Researcher: The target is a bacterial NAD(P)H-dependent oxidoreductase: MYDSTRKISDDDIDNIKEILRLSPSSINGQPWKFTIISNKEIKDKLSLASMSNAERVKNCSHLLVLSRIDDLSIYDKHMHKNLDPRVIPYYEQVIKVSDETAKNWYKNQVYLAMGFILAALGTMEIDSTPMEGIEPQKYKEILNLEGYMPVLALALGYRDKNDFNQVSISPKQRLPISEIIEEIK

The starting antibody Fv, numbered sequentially along each chain, is: VH: QVQLQQSGPRLVRPSQTLSLTCAISGDSVDNPNADWSWIRQSPSRGLEWLGRTYVFPVWINDYAVSVKSRITVNPDTSRNQFTLQLNSVTPEDTALYYCARDGTDGGRVLIDFAYWGQGTLVTVSS VL: QSALTQPASVSGSPGQSITISCTGTSSDVNLLKYLSWYQQHPDKAPKVLLYEVSKRASGVSSRFSGSKSGNTASLTISGLQAEDQADYHCSSYDSTLGIVFGGGTKLTVL

Modelled complex:
Amino acid sequence: MYDSTRKISDDDIDNIKEILRLSPSSINGQPWKFTIISNKEIKDKLSLASMSNAERVKNCSHLLVLSRIDDLSIYDKHMHKNLDPRVIPYYEQVIKVSDETAKNWYKNQVYLAMGFILAALGTMEIDSTPMEGIEPQKYKEILNLEGYMPVLALALGYRDKNDFNQVSISPKQRLPISEIIEEIK
Amino acid sequence: QVQLQQSGPRLVRPSQTLSLTCAISGDSVDNPNADWSWIRQSPSRGLEWLGRTYVFPVWINDYAVSVKSRITVNPDTSRNQFTLQLNSVTPEDTALYYCARDGTDGGRVLIDFAYWGQGTLVTVSS
Amino acid sequence: QSALTQPASVSGSPGQSITISCTGTSSDVNLLKYLSWYQQHPDKAPKVLLYEVSKRASGVSSRFSGSKSGNTASLTISGLQAEDQADYHCSSYDSTLGIVFGGGTKLTVL
Repeated sequence: MYDSTRKISDDDIDNIKEILRLSPSSINGQPWKFTIISNKEIKDKLSLASMSNAERVKNCSHLLVLSRIDDLSIYDKHMHKNLDPRVIPYYEQVIKVSDETAKNWYKNQVYLAMGFILAALGTMEIDSTPMEGIEPQKYKEILNLEGYMPVLALALGYRDKNDFNQVSISPKQRLPISEIIEEIK
Repeated sequence: QVQLQQSGPRLVRPSQTLSLTCAISGDSVDNPNADWSWIRQSPSRGLEWLGRTYVFPVWINDYAVSVKSRITVNPDTSRNQFTLQLNSVTPEDTALYYCARDGTDGGRVLIDFAYWGQGTLVTVSS
Repeated sequence: QSALTQPASVSGSPGQSITISCTGTSSDVNLLKYLSWYQQHPDKAPKVLLYEVSKRASGVSSRFSGSKSGNTASLTISGLQAEDQADYHCSSYDSTLGIVFGGGTKLTVL
């Protein structure tokens, strides 16, 4: 559980913003929008749309909502304005076979950014919890995210120290290396 | 330094395939910073871009809508050249055909055709 | 039917400045972003003058300058000389049509 009395510093939030900005993506496509929320009233509204994650959303210092582009016309404008135009034929011929394939590709880039920020947060002594258990349409409405669709959210903050005092931490359960990794030399 | 040398027949019969070759020296056809285009010119239509091939990040063909159903542009890395095939030609395809290189060179971006072949006048006539 | 429209001809006298326009007719709001200009003398391939609207290609005289306003790009030739008599073409990238050329402008130096 998160300690609602501890807030991430503005300096650390500025660092998080820069790390998010530098997230890698296929063809540098950057088909995303990140929303960082510390406002209590907005977090309380979002908690009602967060299923079993409601308390986590309510008590975290900041909530990071990671959204993909949902309106292909927004991506087309972004690509022409901001990206090397040589990516346009590649996107049109290889990525956008259908509206669905384009949106799945956008979502894949958002998950890449999520993995990138999670790795960085591990070095910053900031606790984080990724959450797929949200209602994306309600998040979109509450945050006024026209043309974007939330994919997942990340609770950011500091864990309650009372939880650490009562229970020894169980080891993370992961598949054996031999089952998921083959090295070819 | 980059030079483009064209070759191919100058007379093609209607309904046949127009085929031209552009040999490259001073650069490589798989240079990721270069695009390799075919452009034609006629009195009635002026300059008309037909299509291009390039690597970014994989081999891409990009064709003008007006000829998309009839055109193929193929790179050949072993001979360092690229070719034009235009199928089912009509007299309307009579034009002066150029190959040209476009690309980035230290901050120049897209649509700076700095290198052109010598031109091949192709007549489509029975 | 070109996405870029140019006047068919312009003329000027030696020493004058002249301007050739290139107007976008497509719904692509970024049509002119990568606009380039070419000079073509009779029986020769086009020679690039400007790219990205206003950047001069290597070896091109500063008498050639470019600008855009709204959906119209302009090539300006100052200090007109006899050798400037040629055809002038604009080109850009259209998100739907690909690379496009204007219809060309014949410049006559009187």

Modeller: Every structure and effect described here is computed by a predictive model, not measured.

Researcher: The first step combines VH p.Phe56Tyr with VL p.Tyr34Ser and p.Tyr93Ile. What happens?

Modeller: VH Phe56 rests against the target's Asp84, Arg86 and Val87, VL Tyr34 against its Pro85, and VL Tyr93 against its Ile88. The combination is predicted to impair binding. No reliable pose emerges to explain why, and the starting design remains the incumbent.

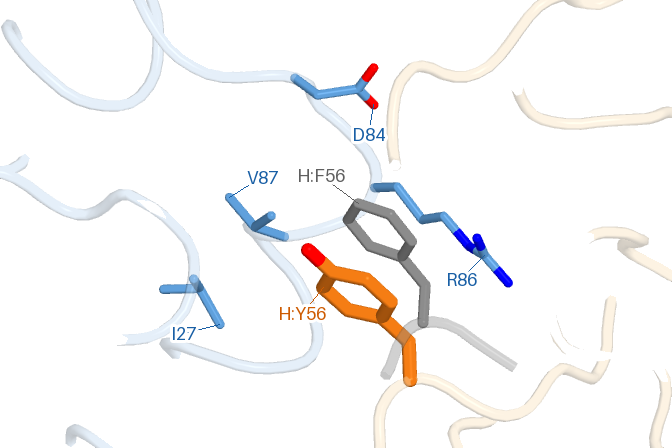
VH p.Phe56Tyr, old side chain gray and new orange, beside target Ile27, Asp84, Arg86 and Val87 in blue. Only one of the repeated predictions is pictured each time, with dashes for its possible hydrogen bonds; the text follows the consensus of the predictions, so the two can differ.

Researcher: What about VH p.Asn33Tyr and p.Phe56Leu?

Modeller: VH Asn33 only grazes target Arg86, one of VH Phe56's three partners. The pair is predicted to be tolerated, without gain, so the incumbent stays. VH Tyr33 makes no lasting contact, while VH Leu56 keeps target Arg86 and Val87, suggesting another hydrophobic side chain can stand in here.

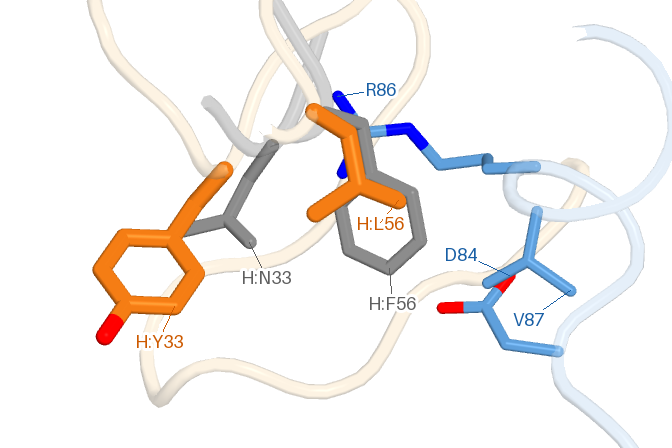
VH p.Phe56Leu and p.Asn33Tyr beside target Asp84, Arg86 and Val87.

Researcher: And VH p.Phe56Tyr and p.Asp102Asn with VL p.Tyr93Ala?

Modeller: VH Phe56 touches target Asp84, Arg86 and Val87, VL Tyr93 touches target Ile88, and VH Asp102 has no stable partner. This step is predicted to improve binding and becomes the incumbent. VH Tyr56 now meets target Val87 and Tyr90, VL Ala93 meets target Pro85, and VH Asn102 stays unengaged. VH Thr104 reaches target Arg86, and hydrogen bonds join VH Val109 to target Asp84 and VL Asn30 to target Lys81, although VH Val55 loses its bond. The loops may settle more snugly, but no single mutation can be credited.

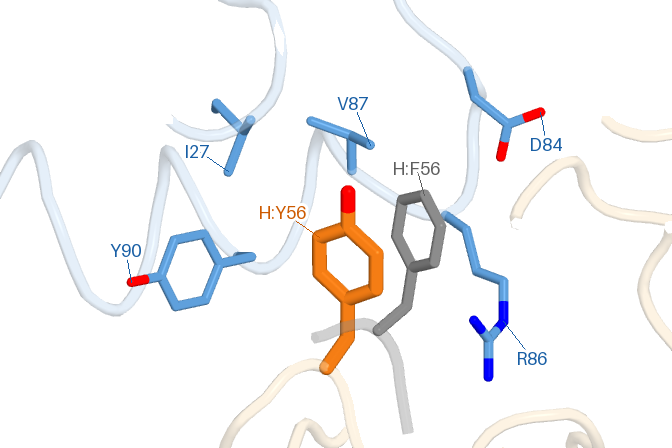
VH p.Phe56Tyr beside target Arg86, Val87 and Tyr90.

Researcher: How do VH p.Tyr56Arg and p.Arg108Tyr fare with VL p.Ala93Gly?

Modeller: VH Tyr56 lies against target Val87 and Tyr90, VH Arg108 brushes target Asp84, and VL Ala93 contacts target Pro85. Predicted binding is severely impaired, with no dependable pose. A charge may suit the hydrophobic Val87 patch poorly.

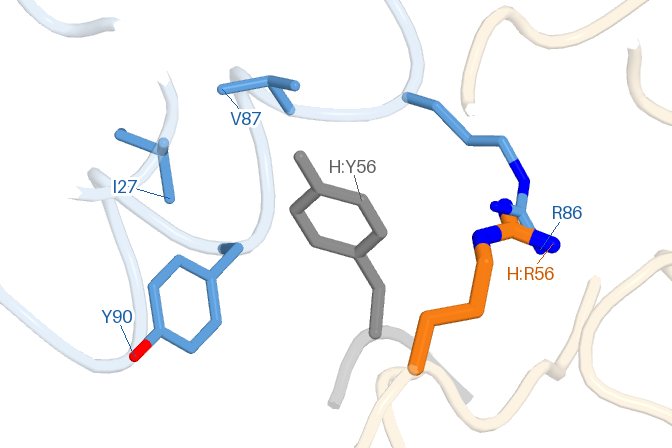
VH p.Tyr56Arg, overlaid on the earlier pose, beside target Val87 and Tyr90.

Researcher: What of VH p.Tyr54Phe and p.Arg108Thr with VL p.Asp28Glu?

Modeller: VH Tyr54 presses on target Arg86 and hydrogen-bonds to its backbone. VH Arg108 and VL Asp28 skim target Asp84 and His80, respectively. The step is predicted to be damaging. VH Phe54 touches target Arg86 and Pro89 but lacks the bonding hydroxyl, a plausible cause. VH Thr108 stays marginal and VL Glu28 makes no lasting contact.

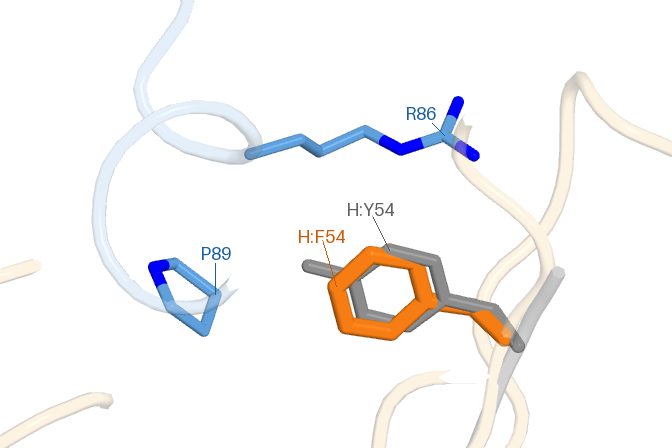
VH p.Tyr54Phe beside target Arg86 and Pro89.

Researcher: Next, VH p.Pro57Leu and p.Asp112Asn with VL p.Tyr34Arg?

Modeller: VH Pro57 contacts target Tyr90, VL Tyr34 contacts target Pro85, and VH Asp112 has no regular partner. Together the mutations are predicted to be advantageous, and all are kept. Both contacts persist, with VH Asn112 unengaged. VH Arg52 now bonds to target Pro85's backbone, VH Val55 regains its bond to target Arg86, and VH Tyr56 reaches target Ile27, so the benefit may be indirect.

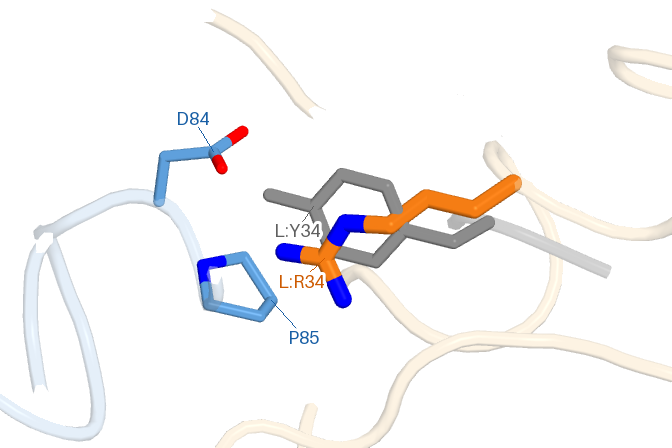
VL p.Tyr34Arg beside target Asp84 and Pro85.

Researcher: What follows from VH p.Leu57Asp and p.Gly107Asp?

Modeller: VH Leu57 leans on target Tyr90, while VH Gly107 grazes target Asp84 and Arg86. Binding is predicted to improve, giving a new incumbent. VH Asp57 keeps the packing and adds a hydrogen bond to that tyrosine, whose hydroxyl suits a carboxylate. That may explain the gain, though the lightly touching VH Asp107 could contribute by adding negative charge near target Arg86.

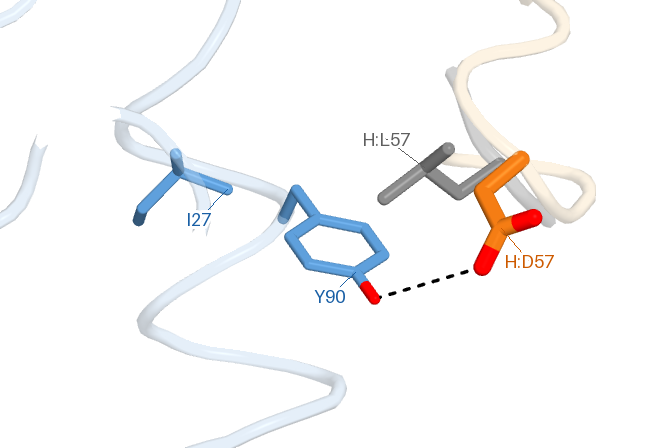
VH p.Leu57Asp beside target Ile27 and Tyr90.

Researcher: And VH p.Pro32Gly, p.Arg52His and p.Tyr54His?

Modeller: VH Pro32's backbone and VH Tyr54 hydrogen-bond to target Arg86, and VH Arg52 to target Pro85. This is predicted to be highly damaging. The pose is uncertain, but the shorter histidines may fail to reach the target's backbone.

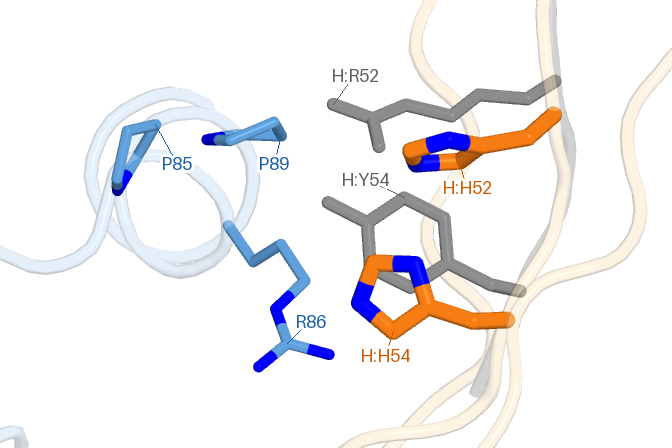
VH p.Tyr54His and p.Arg52His beside target Pro85, Arg86 and Pro89.

Researcher: How about VH p.Asp35Gly with p.Tyr54Phe?

Modeller: Both original residues hold target Arg86, VH Asp35 through a salt bridge. The pair is predicted to impair binding greatly, leaving no trustworthy pose. Removing both carboxylate and hydroxyl probably leaves that arginine poorly anchored.

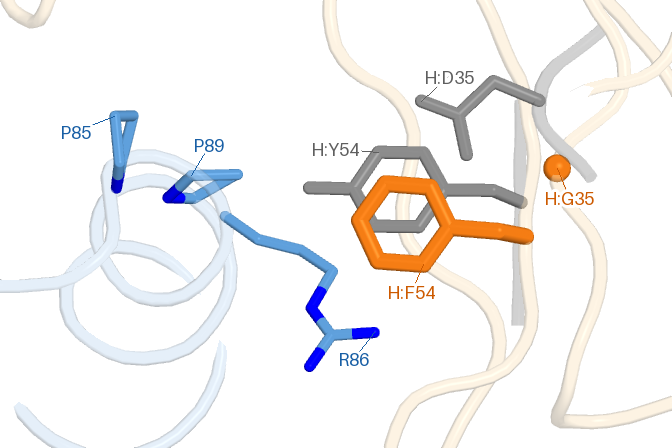
VH p.Tyr54Phe and p.Asp35Gly beside target Pro85, Arg86 and Pro89.

Researcher: What does VH p.Tyr56Leu do alongside VL p.Asn30Gly and p.Thr96Ser?

Modeller: VH Tyr56 spans target Ile27, Val87 and Tyr90, VL Asn30 bonds to target Lys81's backbone, and VL Thr96 brushes target His80. Predicted binding is sharply impaired. VL Ser96 still brushes the histidine, but VH Leu56 misses target Ile27, and the bonds from VL Asn30 and VH Arg52 vanish. Since leucine is tolerated in the second step, the combined losses may be responsible.

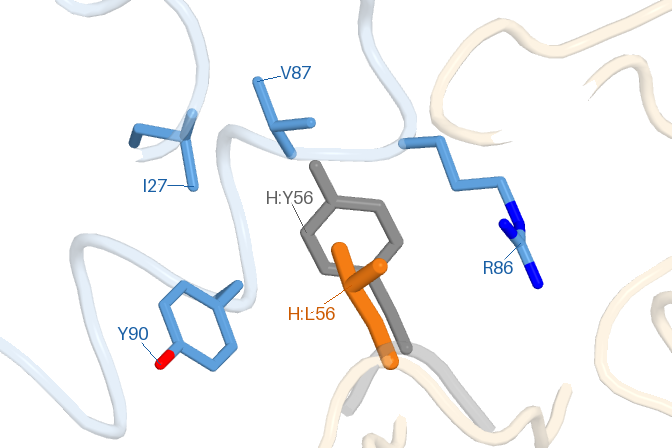
VH p.Tyr56Leu beside target Ile27, Val87 and Tyr90.

Researcher: Next, VH p.Tyr54Phe, p.Arg108Lys and p.Val109Gly?

Modeller: VH Tyr54 and Val109 flank target Arg86, while VH Arg108 and the VH Val109 backbone engage target Asp84. The set is predicted to be very damaging, with no reliable pose. The missing hydroxyl and a floppier loop are both possible causes.

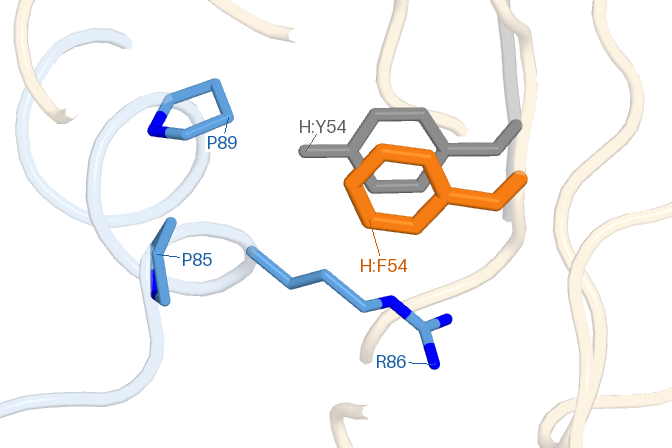
VH p.Tyr54Phe beside target Pro85, Arg86 and Pro89.

Researcher: And VH p.Arg52Ile, p.Arg108Asn and p.Val109Glu?

Modeller: Between them, the original residues hold target Asp84, Pro85 and Arg86. These mutations are predicted to impair binding severely. None of the replacements keeps a stable contact. Isoleucine's side chain cannot hydrogen-bond, and glutamate may repel target Asp84.

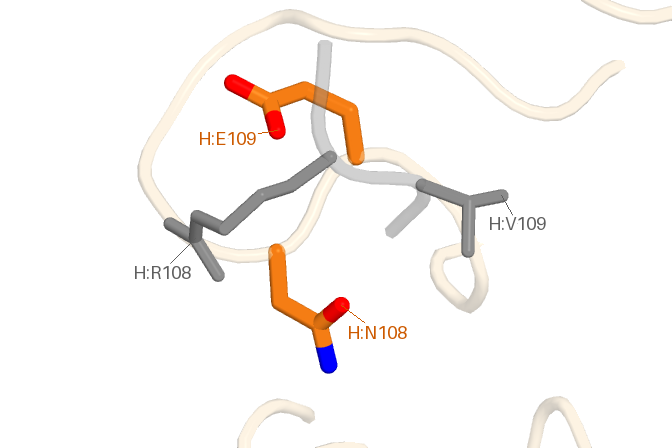
VH p.Val109Glu and p.Arg108Asn, with the old binder overlaid on the new pose and no target residues drawn.

Researcher: What about VH p.Asp107Tyr and p.Val109Tyr with VL p.Asn30His?

Modeller: VH Asp107 skims target Asp84, Arg86 and Val87, VH Val109 engages the first two, and VL Asn30 bonds to target Lys81. The predicted effect is strongly damaging. Two added rings might crowd the site, though no dependable pose shows this.

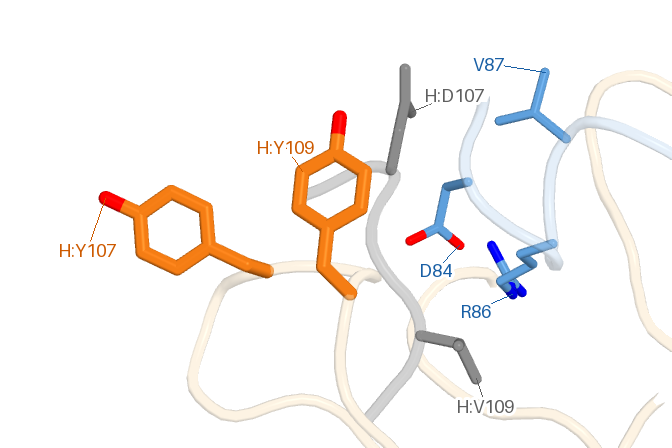
VH p.Val109Tyr and p.Asp107Tyr, overlaid on the earlier pose, beside target Asp84, Arg86 and Val87.

Researcher: How does VH p.Ile60Met fare with VL p.Ala93Leu?

Modeller: VH Ile60 sits against target Pro89 and Tyr90, and VL Ala93 against target Pro85. Binding is predicted to be greatly impaired. The pose is unresolved, so contacts offer no explanation.

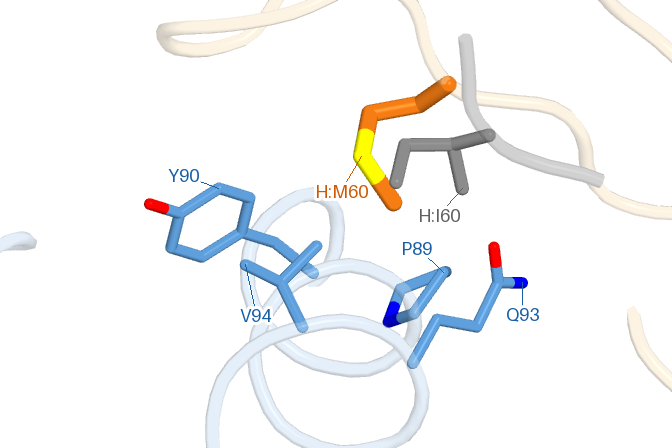
VH p.Ile60Met beside target Pro89, Tyr90, Gln93 and Val94.

Researcher: And VH p.Tyr54Leu and p.Ile60Leu with VL p.Ser95Glu?

Modeller: VH Tyr54 holds target Arg86, VH Ile60 covers target Pro89 and Tyr90, and VL Ser95 hydrogen-bonds with target His80. The step is predicted to be severely damaging, without a credible pose. Losing the tyrosine and serine hydroxyls may contribute.

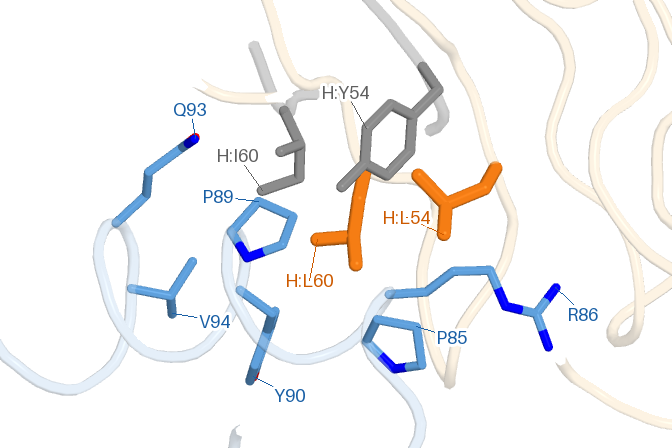
VH p.Ile60Leu and p.Tyr54Leu beside target Arg86, Pro89 and Tyr90.

Researcher: Which design comes out best?

Modeller: The incumbent from the seventh step, predicted to bind far better than the start, with moderate confidence in its interface. It carries VH p.Phe56Tyr, p.Pro57Asp, p.Asp102Asn, p.Gly107Asp and p.Asp112Asn, plus VL p.Tyr34Arg and p.Tyr93Ala.

Its sequence is: VH: QVQLQQSGPRLVRPSQTLSLTCAISGDSVDNPNADWSWIRQSPSRGLEWLGRTYVYDVWINDYAVSVKSRITVNPDTSRNQFTLQLNSVTPEDTALYYCARNGTDGDRVLINFAYWGQGTLVTVSS VL: QSALTQPASVSGSPGQSITISCTGTSSDVNLLKRLSWYQQHPDKAPKVLLYEVSKRASGVSSRFSGSKSGNTASLTISGLQAEDQADYHCSSADSTLGIVFGGGTKLTVL

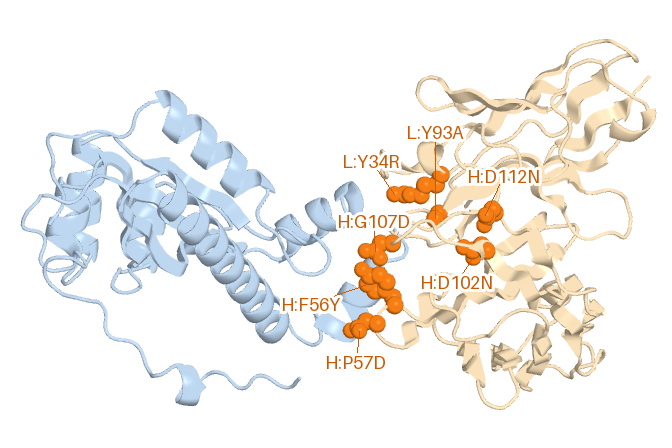
The final complex, target pale blue and binder pale orange, with side chains that differ from the start as orange spheres.

Researcher: What does this target want from a binder?

Modeller: The predictions favor surrounding the target's loop from Asp84 to Arg86, with a carboxylate at VH 35 for the arginine, backbone-reaching donors in VH Arg52 and Tyr54, and packing from VH Arg108 and Val109 and VL Arg34 and Ala93. Around target Tyr90, they favor aromatic VH Tyr56, hydrogen-bonding VH Asp57 and branched, hydrophobic VH Ile60. The small polar VL Asn30 and Ser95 suit the backbone of target Lys81 and His80.

They disfavor combinations that strip these polar groups, put arginine at VH 56, or replace VH Ile60 or Val109. Every step changes several residues, so each individual preference remains an inference.